# Minibinder mutations against a Y3-like protein

The target is the glycan binding protein Y3-like domain-containing protein from Agaricaceae.

Target sequence: MFSKVYLVASTLIAVAVAQAPLQCYQGLPTSAGPATDCSRFVNTFCDAAAAVPAVRINDSVSRCFNLPDAKVCDFIAWNTFTRNVPPSAANCKSVLNKVISQCVLGGYGQVGPNAYTFTVDVNHGQCGHDVHGGS

Starting binder: MNKFTQVQVHLAEVYYAQNPDKEEMKKIMSKVFKRHYRKDGPRFGLAPEDLEENLAEFRFYLEQL

Predicted structure:
């Protein structure tokens, strides 16, 4: 009698998932949107932010862009990185495009832990005239 | 929770993870709010009358961590 063939046990390979933090804003009934109106400004914002000479840790770079109908796009790059450097333009674009595609009211994200935090949202108002921001 | 409170919490969590010292993180977050307080700033640049209330709400959140 021949010996039984042993089945090779398949090992479950644990995939280490390093997911970039991404959070959609939860709005109020009066919240402005959609964040997709801001898609056209992502490249302009990210290139401008990356061109600043230095951004201190815990500081930020921001831009406001006017939309029709008394709305604005607010973009912020927060230095949650570990050095006094400007953001990567490529990371800025990757994160902000992902936020805009997934988050109707905008939101924030990072490419990974200890990276820059990028935010985008739509607010009521006009750039340079009023405080624009969520509430 | 409003959208600026959401991002404030995120920033605090990132800064605390970099240096797990609640008092230092509170100082950093106070500076973050004060530096972004301006009339021509979009969004997170809170008006003067809103700053202390926002900081108080945020400090209360930090005690829950």
């Amino acid at each position: 009698m021949f010996s039984k063939v042993y089945l090779v046990a398949s090992t479950l390979i644990a995939v280490a998932v390093a997911q970039a933090p991404l959070q959609c804003y939860q709005g109020l009934p009066t919240s402005a949107g959609p964040a997709t109106d801001c898609s056209r400004f992502v490249n302009t914002f990210c290139d401008a932010a990356a061109a600043v000479p230095a951004v201190r840790i815990n500081d930020s770079v921001s831009r406001c862009f006017n939309l029709p109908d008394a709305k604005v796009c607010d973009f912020i790059a927060w230095n949650t990185f570990t050095r006094n450097v400007p953001p990567s333009a490529a990371n800025c674009k990757s994160v902000l495009n992902k936020v805009i595609s997934q988050c109707v009211l905008g939101g924030y994200g990072q490419v990974g832990p200890n990276a820059y935090t990028f935010t985008v949202d739509v607010n009521h108002g006009q750039c340079g005239h009023d405080v624009h921001g969520g509430s | 929770m409003n959208k600026f409170t959401q991002v404030q919490v995120h920033l605090a969590e990132v800064y605390y993870a970099q240096n797990p010292d609640k008092e230092e993180m509170k100082k950093i977050m106070s500076k973050v709010f004060k530096r972004h307080y301006r009339k021509d700033g979009p969004r997170f640049g809170l008006a003067p009358e809103d700053l202390e209330e926002n900081l108080a709400e945020f400090r209360f959140y930090l005690e829950q961590l």

The structures and binding effects described here, however plausible, are computed predictions, not measurements.

## The first helix and the loops

Trial 1. The predicted affinity conferred by p.Asn19Lys trails that of the template, the best design so far, here the starting binder. Binder Asn19 lies in a loop without lasting target contact. With the longer, positively charged lysine, the binder cannot be placed reliably, and the contacts do not explain why.

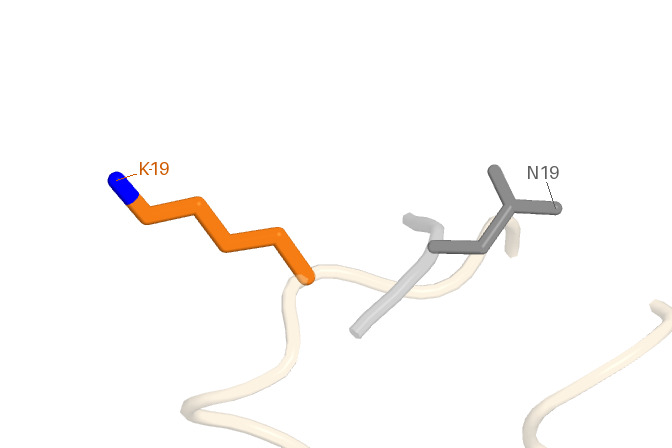
Close-up of p.Asn19Lys, with the old side chain gray and the new one orange; target residues, blue in these views, are too distant to appear here. In every panel, a dashed line is a polar contact in that particular model; a bond that most other predictions lack is treated as absent in the text.

Trial 2. The mutation p.Gln6Arg likely disfavors complex formation. In the binder's first helix, Gln6 hydrogen-bonds to the backbone of target Cys24 and Gln26 and rests against Tyr25. The variant has no dependable binding mode. Arginine is longer and lacks glutamine's hydrogen-bond acceptor, so it may fit this backbone poorly.

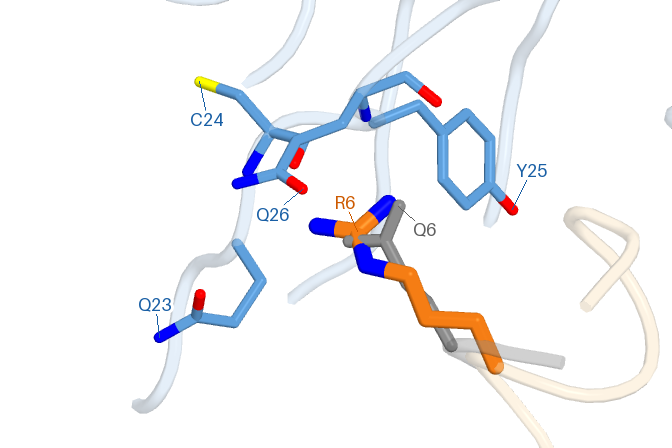
The p.Gln6Arg variant laid onto the template's pose, beside target Gln23, Cys24, Tyr25 and Gln26.

Trial 3. As a result of p.Gly45Ile, predicted affinity decreases sharply. Binder Gly45, in a loop, only grazes target Val131, and the isoleucine variant yields no credible complex. A branched side chain may crowd this spot or prevent a backbone turn that glycine allows.

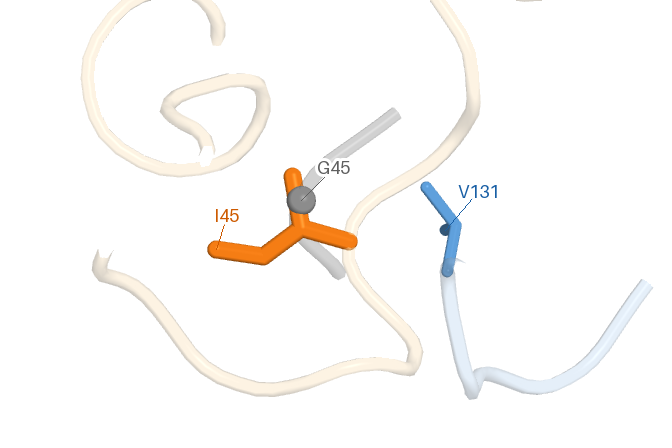
The p.Gly45Ile variant laid onto the template's pose, near target Val131.

## The end of the second helix

Trial 4. The p.Pro42Ser variant, modelled in complex with the target, is seemingly a stronger binder. Binder Pro42 brushes target Asp74 and His132, while Ser42 sits just as lightly by Asn123 and His124. Such faint contacts explain little, but removing proline may let the helix end settle more comfortably. This variant becomes the template.

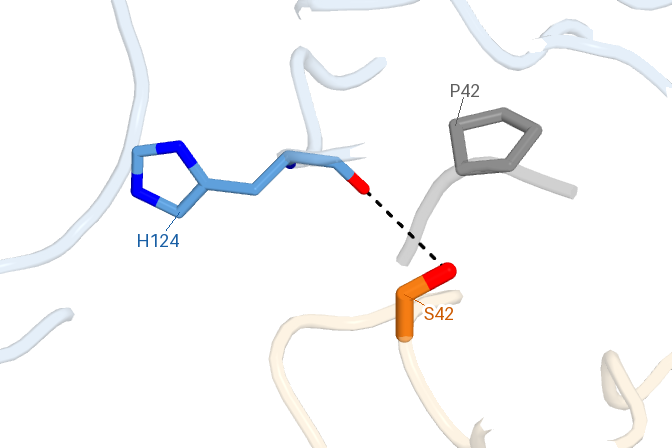
The p.Pro42Ser site near target His124, with the old binder laid onto the new pose.

Trial 5. With p.Phe44Ser, the binder's predicted hold on the target is looser. Binder Phe44 lies against target Tyr25 and Ile76, whereas the serine variant finds no convincing placement. A small polar side chain probably cannot cover this hydrophobic patch. Phe44 stays.

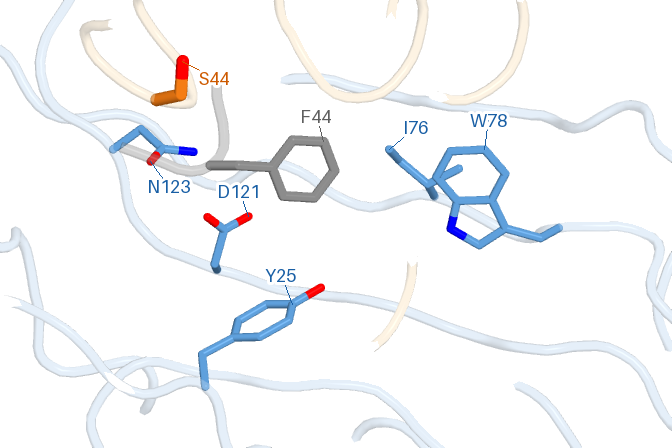
The p.Phe44Ser variant laid onto the template's pose, among target Tyr25, Ile76, Trp78, Asp121 and Asn123.

## The helices across the target's strands

Trial 6. The predicted affinity conferred by p.His10Phe + p.Gln18Val + p.Asp40Tyr far exceeds that of the template. In the first helix, Phe10 keeps histidine's packing against target Tyr108, Gln110 and Thr117 without its hydrogen bonds. Val18 trades a hydrogen bond to the target's Thr80 backbone for contact with Asn114. In the second helix, Asp40 sits near the like-charged target Asp130. Tyr40 instead hydrogen-bonds to target Ser60 and lies across Ser60, Ser62, Ile76 and Trp78.

The binder also shifts. Its Gln6 and Val7 engage target Tyr108, while its Lys3, Gln6 and Tyr15 lose contacts with target Val122, Tyr25 and Asn58, respectively. Relieved repulsion and added aromatic packing plausibly help, though no single mutation can be credited. All three enter the template.

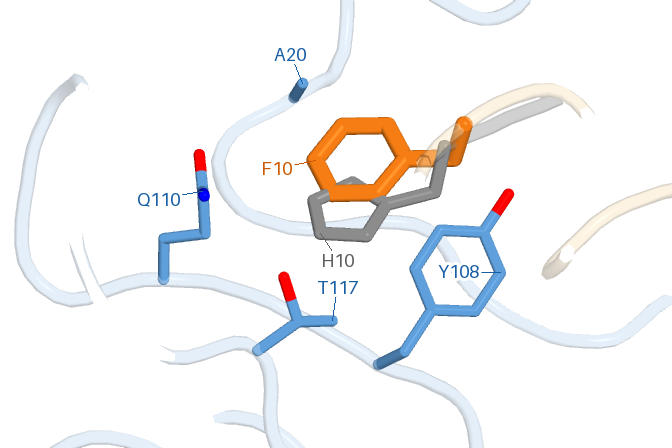
The p.His10Phe site with target Ala20, Tyr108, Gln110 and Thr117, the old binder laid onto the new pose.

Trial 7. The combination p.Lys3Phe + p.Gln6Val + p.Arg43His is predicted to strongly disfavor complex formation. In the template, Lys3 forms a salt bridge with target Asp121, and Gln6 hydrogen-bonds to target Tyr108. Binder Arg43 pairs with target Asp74 and hydrogen-bonds to Ser62. The variant cannot be positioned with confidence, perhaps because it gives up both charge pairs at once.

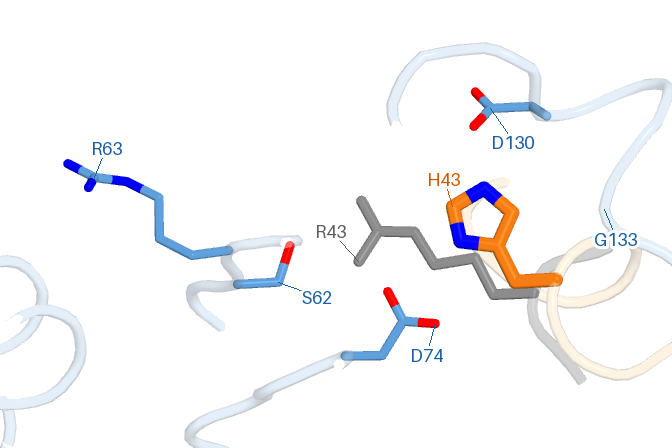
The p.Arg43His site, laid onto the template's pose, with target Ser62, Arg63, Asp74 and Asp130.

Trial 8. After p.Glu13Met + p.Arg43Asn + p.Gln64Met, computed affinity roughly holds. Binder positions 13 and 64, in the first and third helices, make no persistent contact before or after. Asn43 loses the salt bridge and the bond to target Ser62, but hydrogen-bonds to Asp74, touches His132 and keeps its backbone bond to Asn123. Binder Gln6 switches from target Tyr108 to the Gln26 backbone. The new contacts may offset the losses. The template is unchanged.

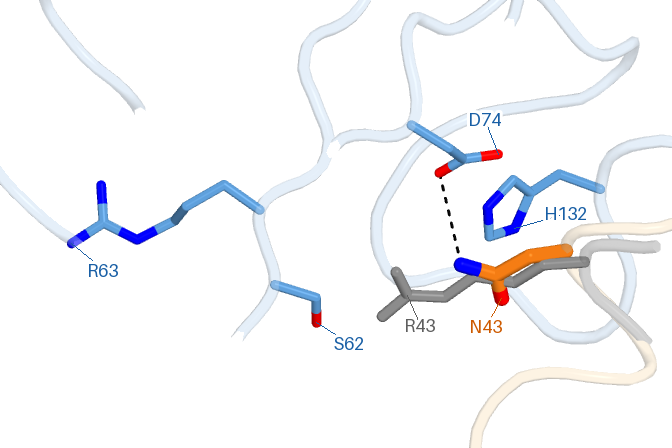
The p.Arg43Asn site with target Ser62, Arg63, Asp74 and His132.

Trial 9. Modelled with the target, the p.Val7Ser + p.Val14His + p.Arg43Thr variant appears to be a much weaker binder. The template's Val7 nestles among target Tyr25, Trp78, Tyr108 and Thr119, and its Val14 meets Thr80. The variant binds in a different orientation: Ser7 hydrogen-bonds to target Asp74 and Asp121, His14 leans on target Trp78, and Thr43 disengages. Losing valine from the aromatic cluster is a reasonable, though unisolated, cause.

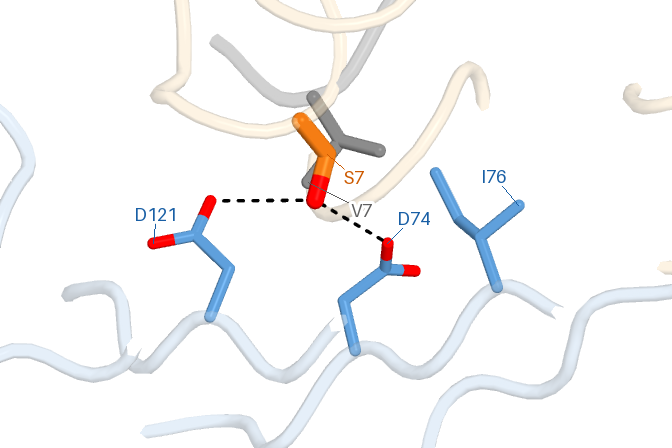
The p.Val7Ser site with target Asp74, Ile76 and Asp121, the old binder laid onto the new pose.

Trial 10. The change is p.Phe10Gln + p.Ser42His + p.Tyr61Lys, and the expected hold on the target is far looser. Binder Gln10 still meets target Tyr108 and gains a hydrogen bond to Gln110, but loses the ring's packing against Gln110 and Thr117. Binder position 42 goes from skimming target Asp130 to skimming Val131 and His132, while position 61 stays out of contact. Thinner packing at position 10 may be responsible, although losing Tyr61 could also disturb the binder's fold.

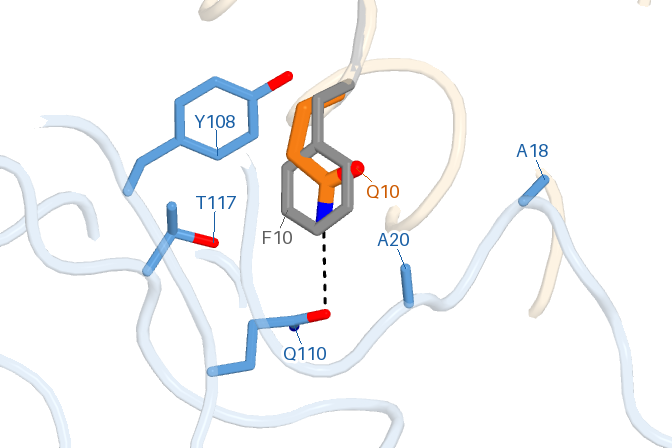
The p.Phe10Gln site with target Ala18, Ala20, Tyr108, Gln110 and Thr117.

## The binding face and its surroundings

Trial 11. The computed affinity conferred by p.Glu63Lys about equals that of the template. Neither side chain at this third-helix position steadily contacts the target, which probably explains why reversing the charge matters so little. Glu63 is retained.

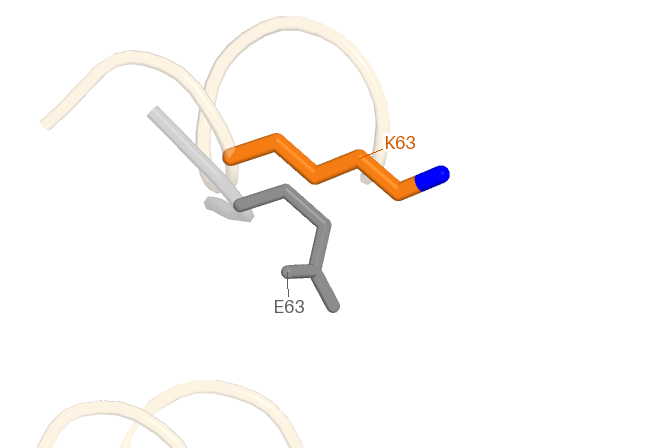
The p.Glu63Lys site, with no target residue near enough to draw.

Trial 12. Together, p.Phe10Leu + p.Arg35Ala + p.Arg43Gln likely disfavor complex formation by a wide margin. Binder Leu10 reaches target Tyr108 and Thr117 but no longer Gln110. In the second helix, Ala35 drops arginine's hydrogen bond to the target's Asn58 backbone. Gln43 keeps the backbone bond to target Asn123 but merely touches Asp74, with no salt bridge or bond to Ser62. Binder Gln6 and Val7 also leave target Tyr108 and Tyr25, respectively. These losses may add up.

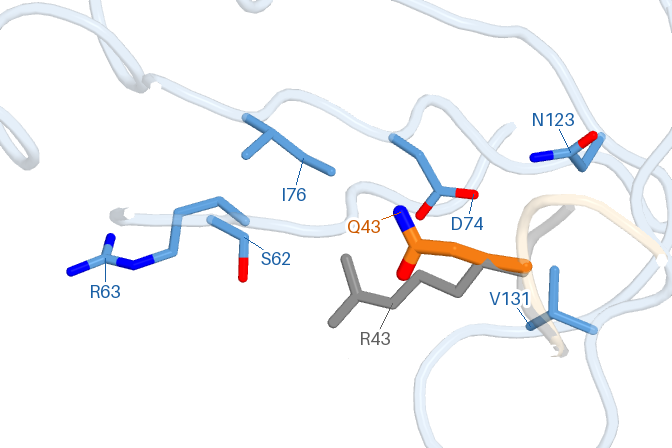
The p.Arg43Gln site with target Ser62, Arg63, Asp74, Ile76 and Asn123.

Trial 13. Following p.Val9Met + p.Glu13Gln + p.Arg35Lys, predicted affinity holds about level. Binder positions 9 and 13 remain off the interface. Lys35, a long cationic donor like arginine, preserves the bond to the target's Asn58 backbone. Binder Gln6 again loses its hydrogen bond to target Tyr108, suggesting that this bond is dispensable. The template stands.

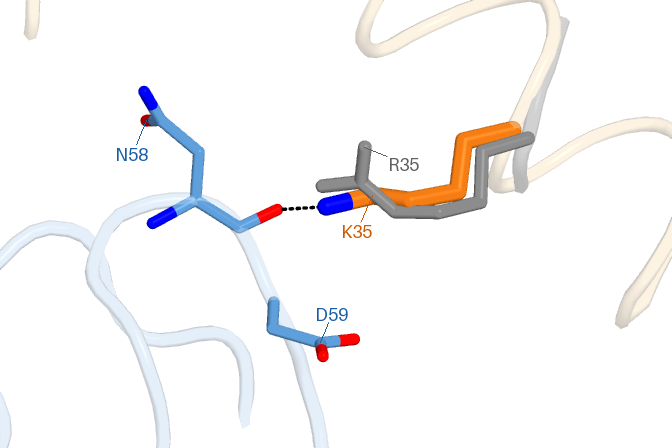
The p.Arg35Lys site with target Asn58 and Asp59.

Trial 14. The p.Val18Phe variant, modelled on the target, seems no different as a binder. Binder Val18 contacts Asn114 in a target loop, and phenylalanine extends to Pro113 as well. The extra contact may be too peripheral to matter, and Val18 stays.

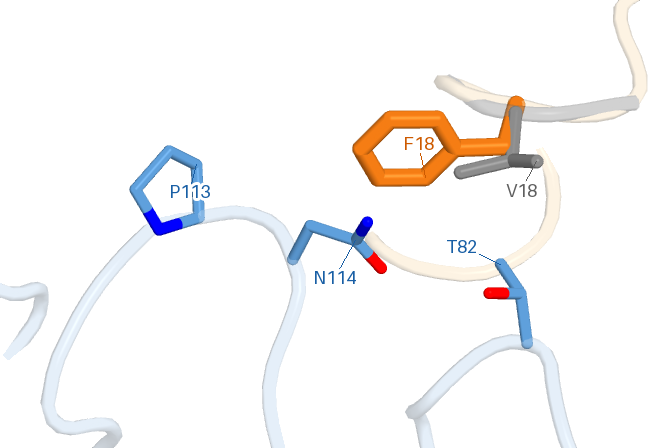
The p.Val18Phe site with target Thr82, Pro113 and Asn114.

Trial 15. With p.Phe10Gln + p.Gln64Lys + p.Leu65Lys, the modelled hold on the target is much looser. Binder Gln10 touches only target Tyr108, giving up Gln110 and Thr117, and binder Gln6 loses its hydrogen bond to Tyr108. Positions 64 and 65, at the binder's C terminus, have no stable target contact either way. Suspicion again falls on losing Phe10, though the lysines could act indirectly.

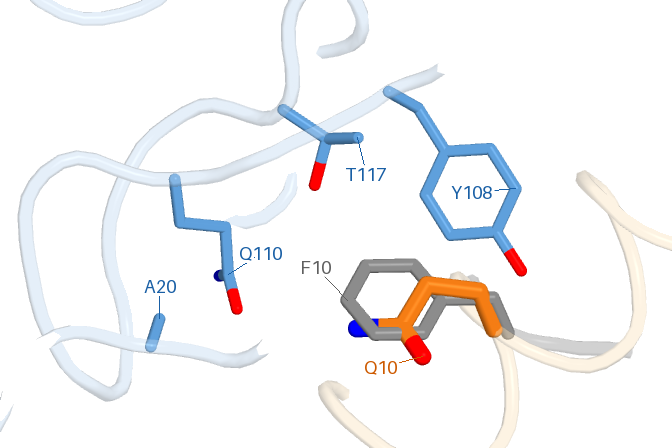
The p.Phe10Gln site with target Ala20, Tyr108, Gln110 and Thr117.

Trial 16. The predicted affinity conferred by p.Leu65Val roughly matches that of the template. The binder's last residue stays hydrophobic and has no consistent target partner in either form. The mutation is not carried forward.

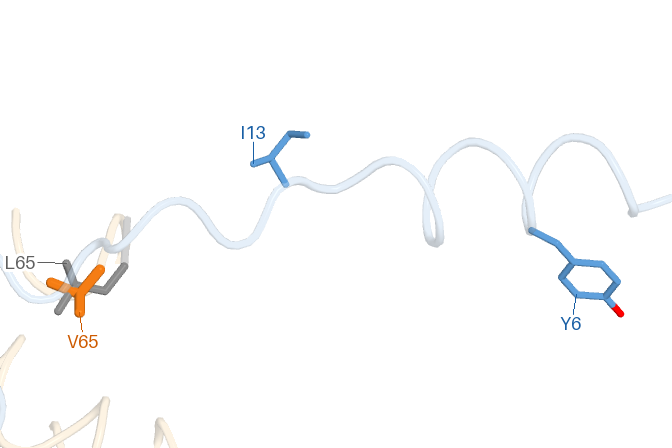
The p.Leu65Val site with target Tyr6 and Ile13.

## The whole interface

The best design comes from trial 6 and carries p.His10Phe + p.Gln18Val + p.Asp40Tyr + p.Pro42Ser. It is predicted to bind far better than the starting binder, with a confidently modelled interface.

Final binder: MNKFTQVQVFLAEVYYAVNPDKEEMKKIMSKVFKRHYRKYGSRFGLAPEDLEENLAEFRFYLEQL

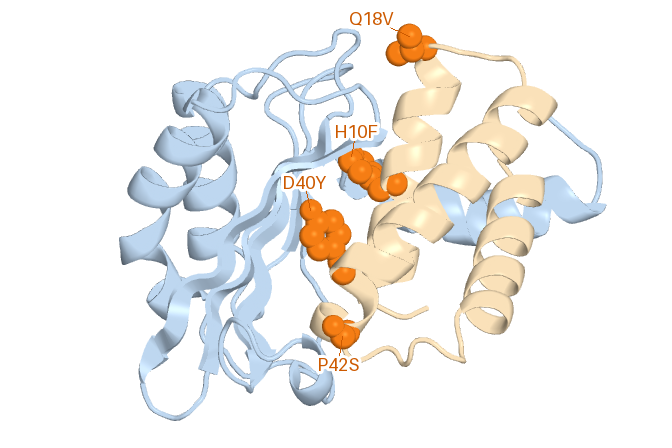
The final complex, with the target pale blue, the binder pale orange and side chains that differ from the start as orange spheres.

The predictions favor a binder that covers the target's strands with hydrophobic and aromatic side chains. Binder Val7 and Leu11 gather around target Trp78, Phe10 spans target Tyr108, Gln110 and Thr117, and Tyr40 and Phe44 cover target Ile76. Every variant that replaces Phe10 fares much worse, although each also carries other mutations.

Around this core, the favored design pairs Lys3 with target Asp121 and offers arginine or lysine at position 35 to the target's Asn58 backbone. Position 43 appears to need a side chain that bonds to target Asp74, as arginine and asparagine do. Serine is preferred to proline at 42, while positions 9, 13, 18, 63 and 65 tolerate some variation.

In the backgrounds tried, the predictions argue against arginine at binder position 6, lysine at 19, serine at 44 and isoleucine at 45. More tentatively, they discourage polar replacements for Val7 or Phe10 and a negative charge at 40, near target Asp130.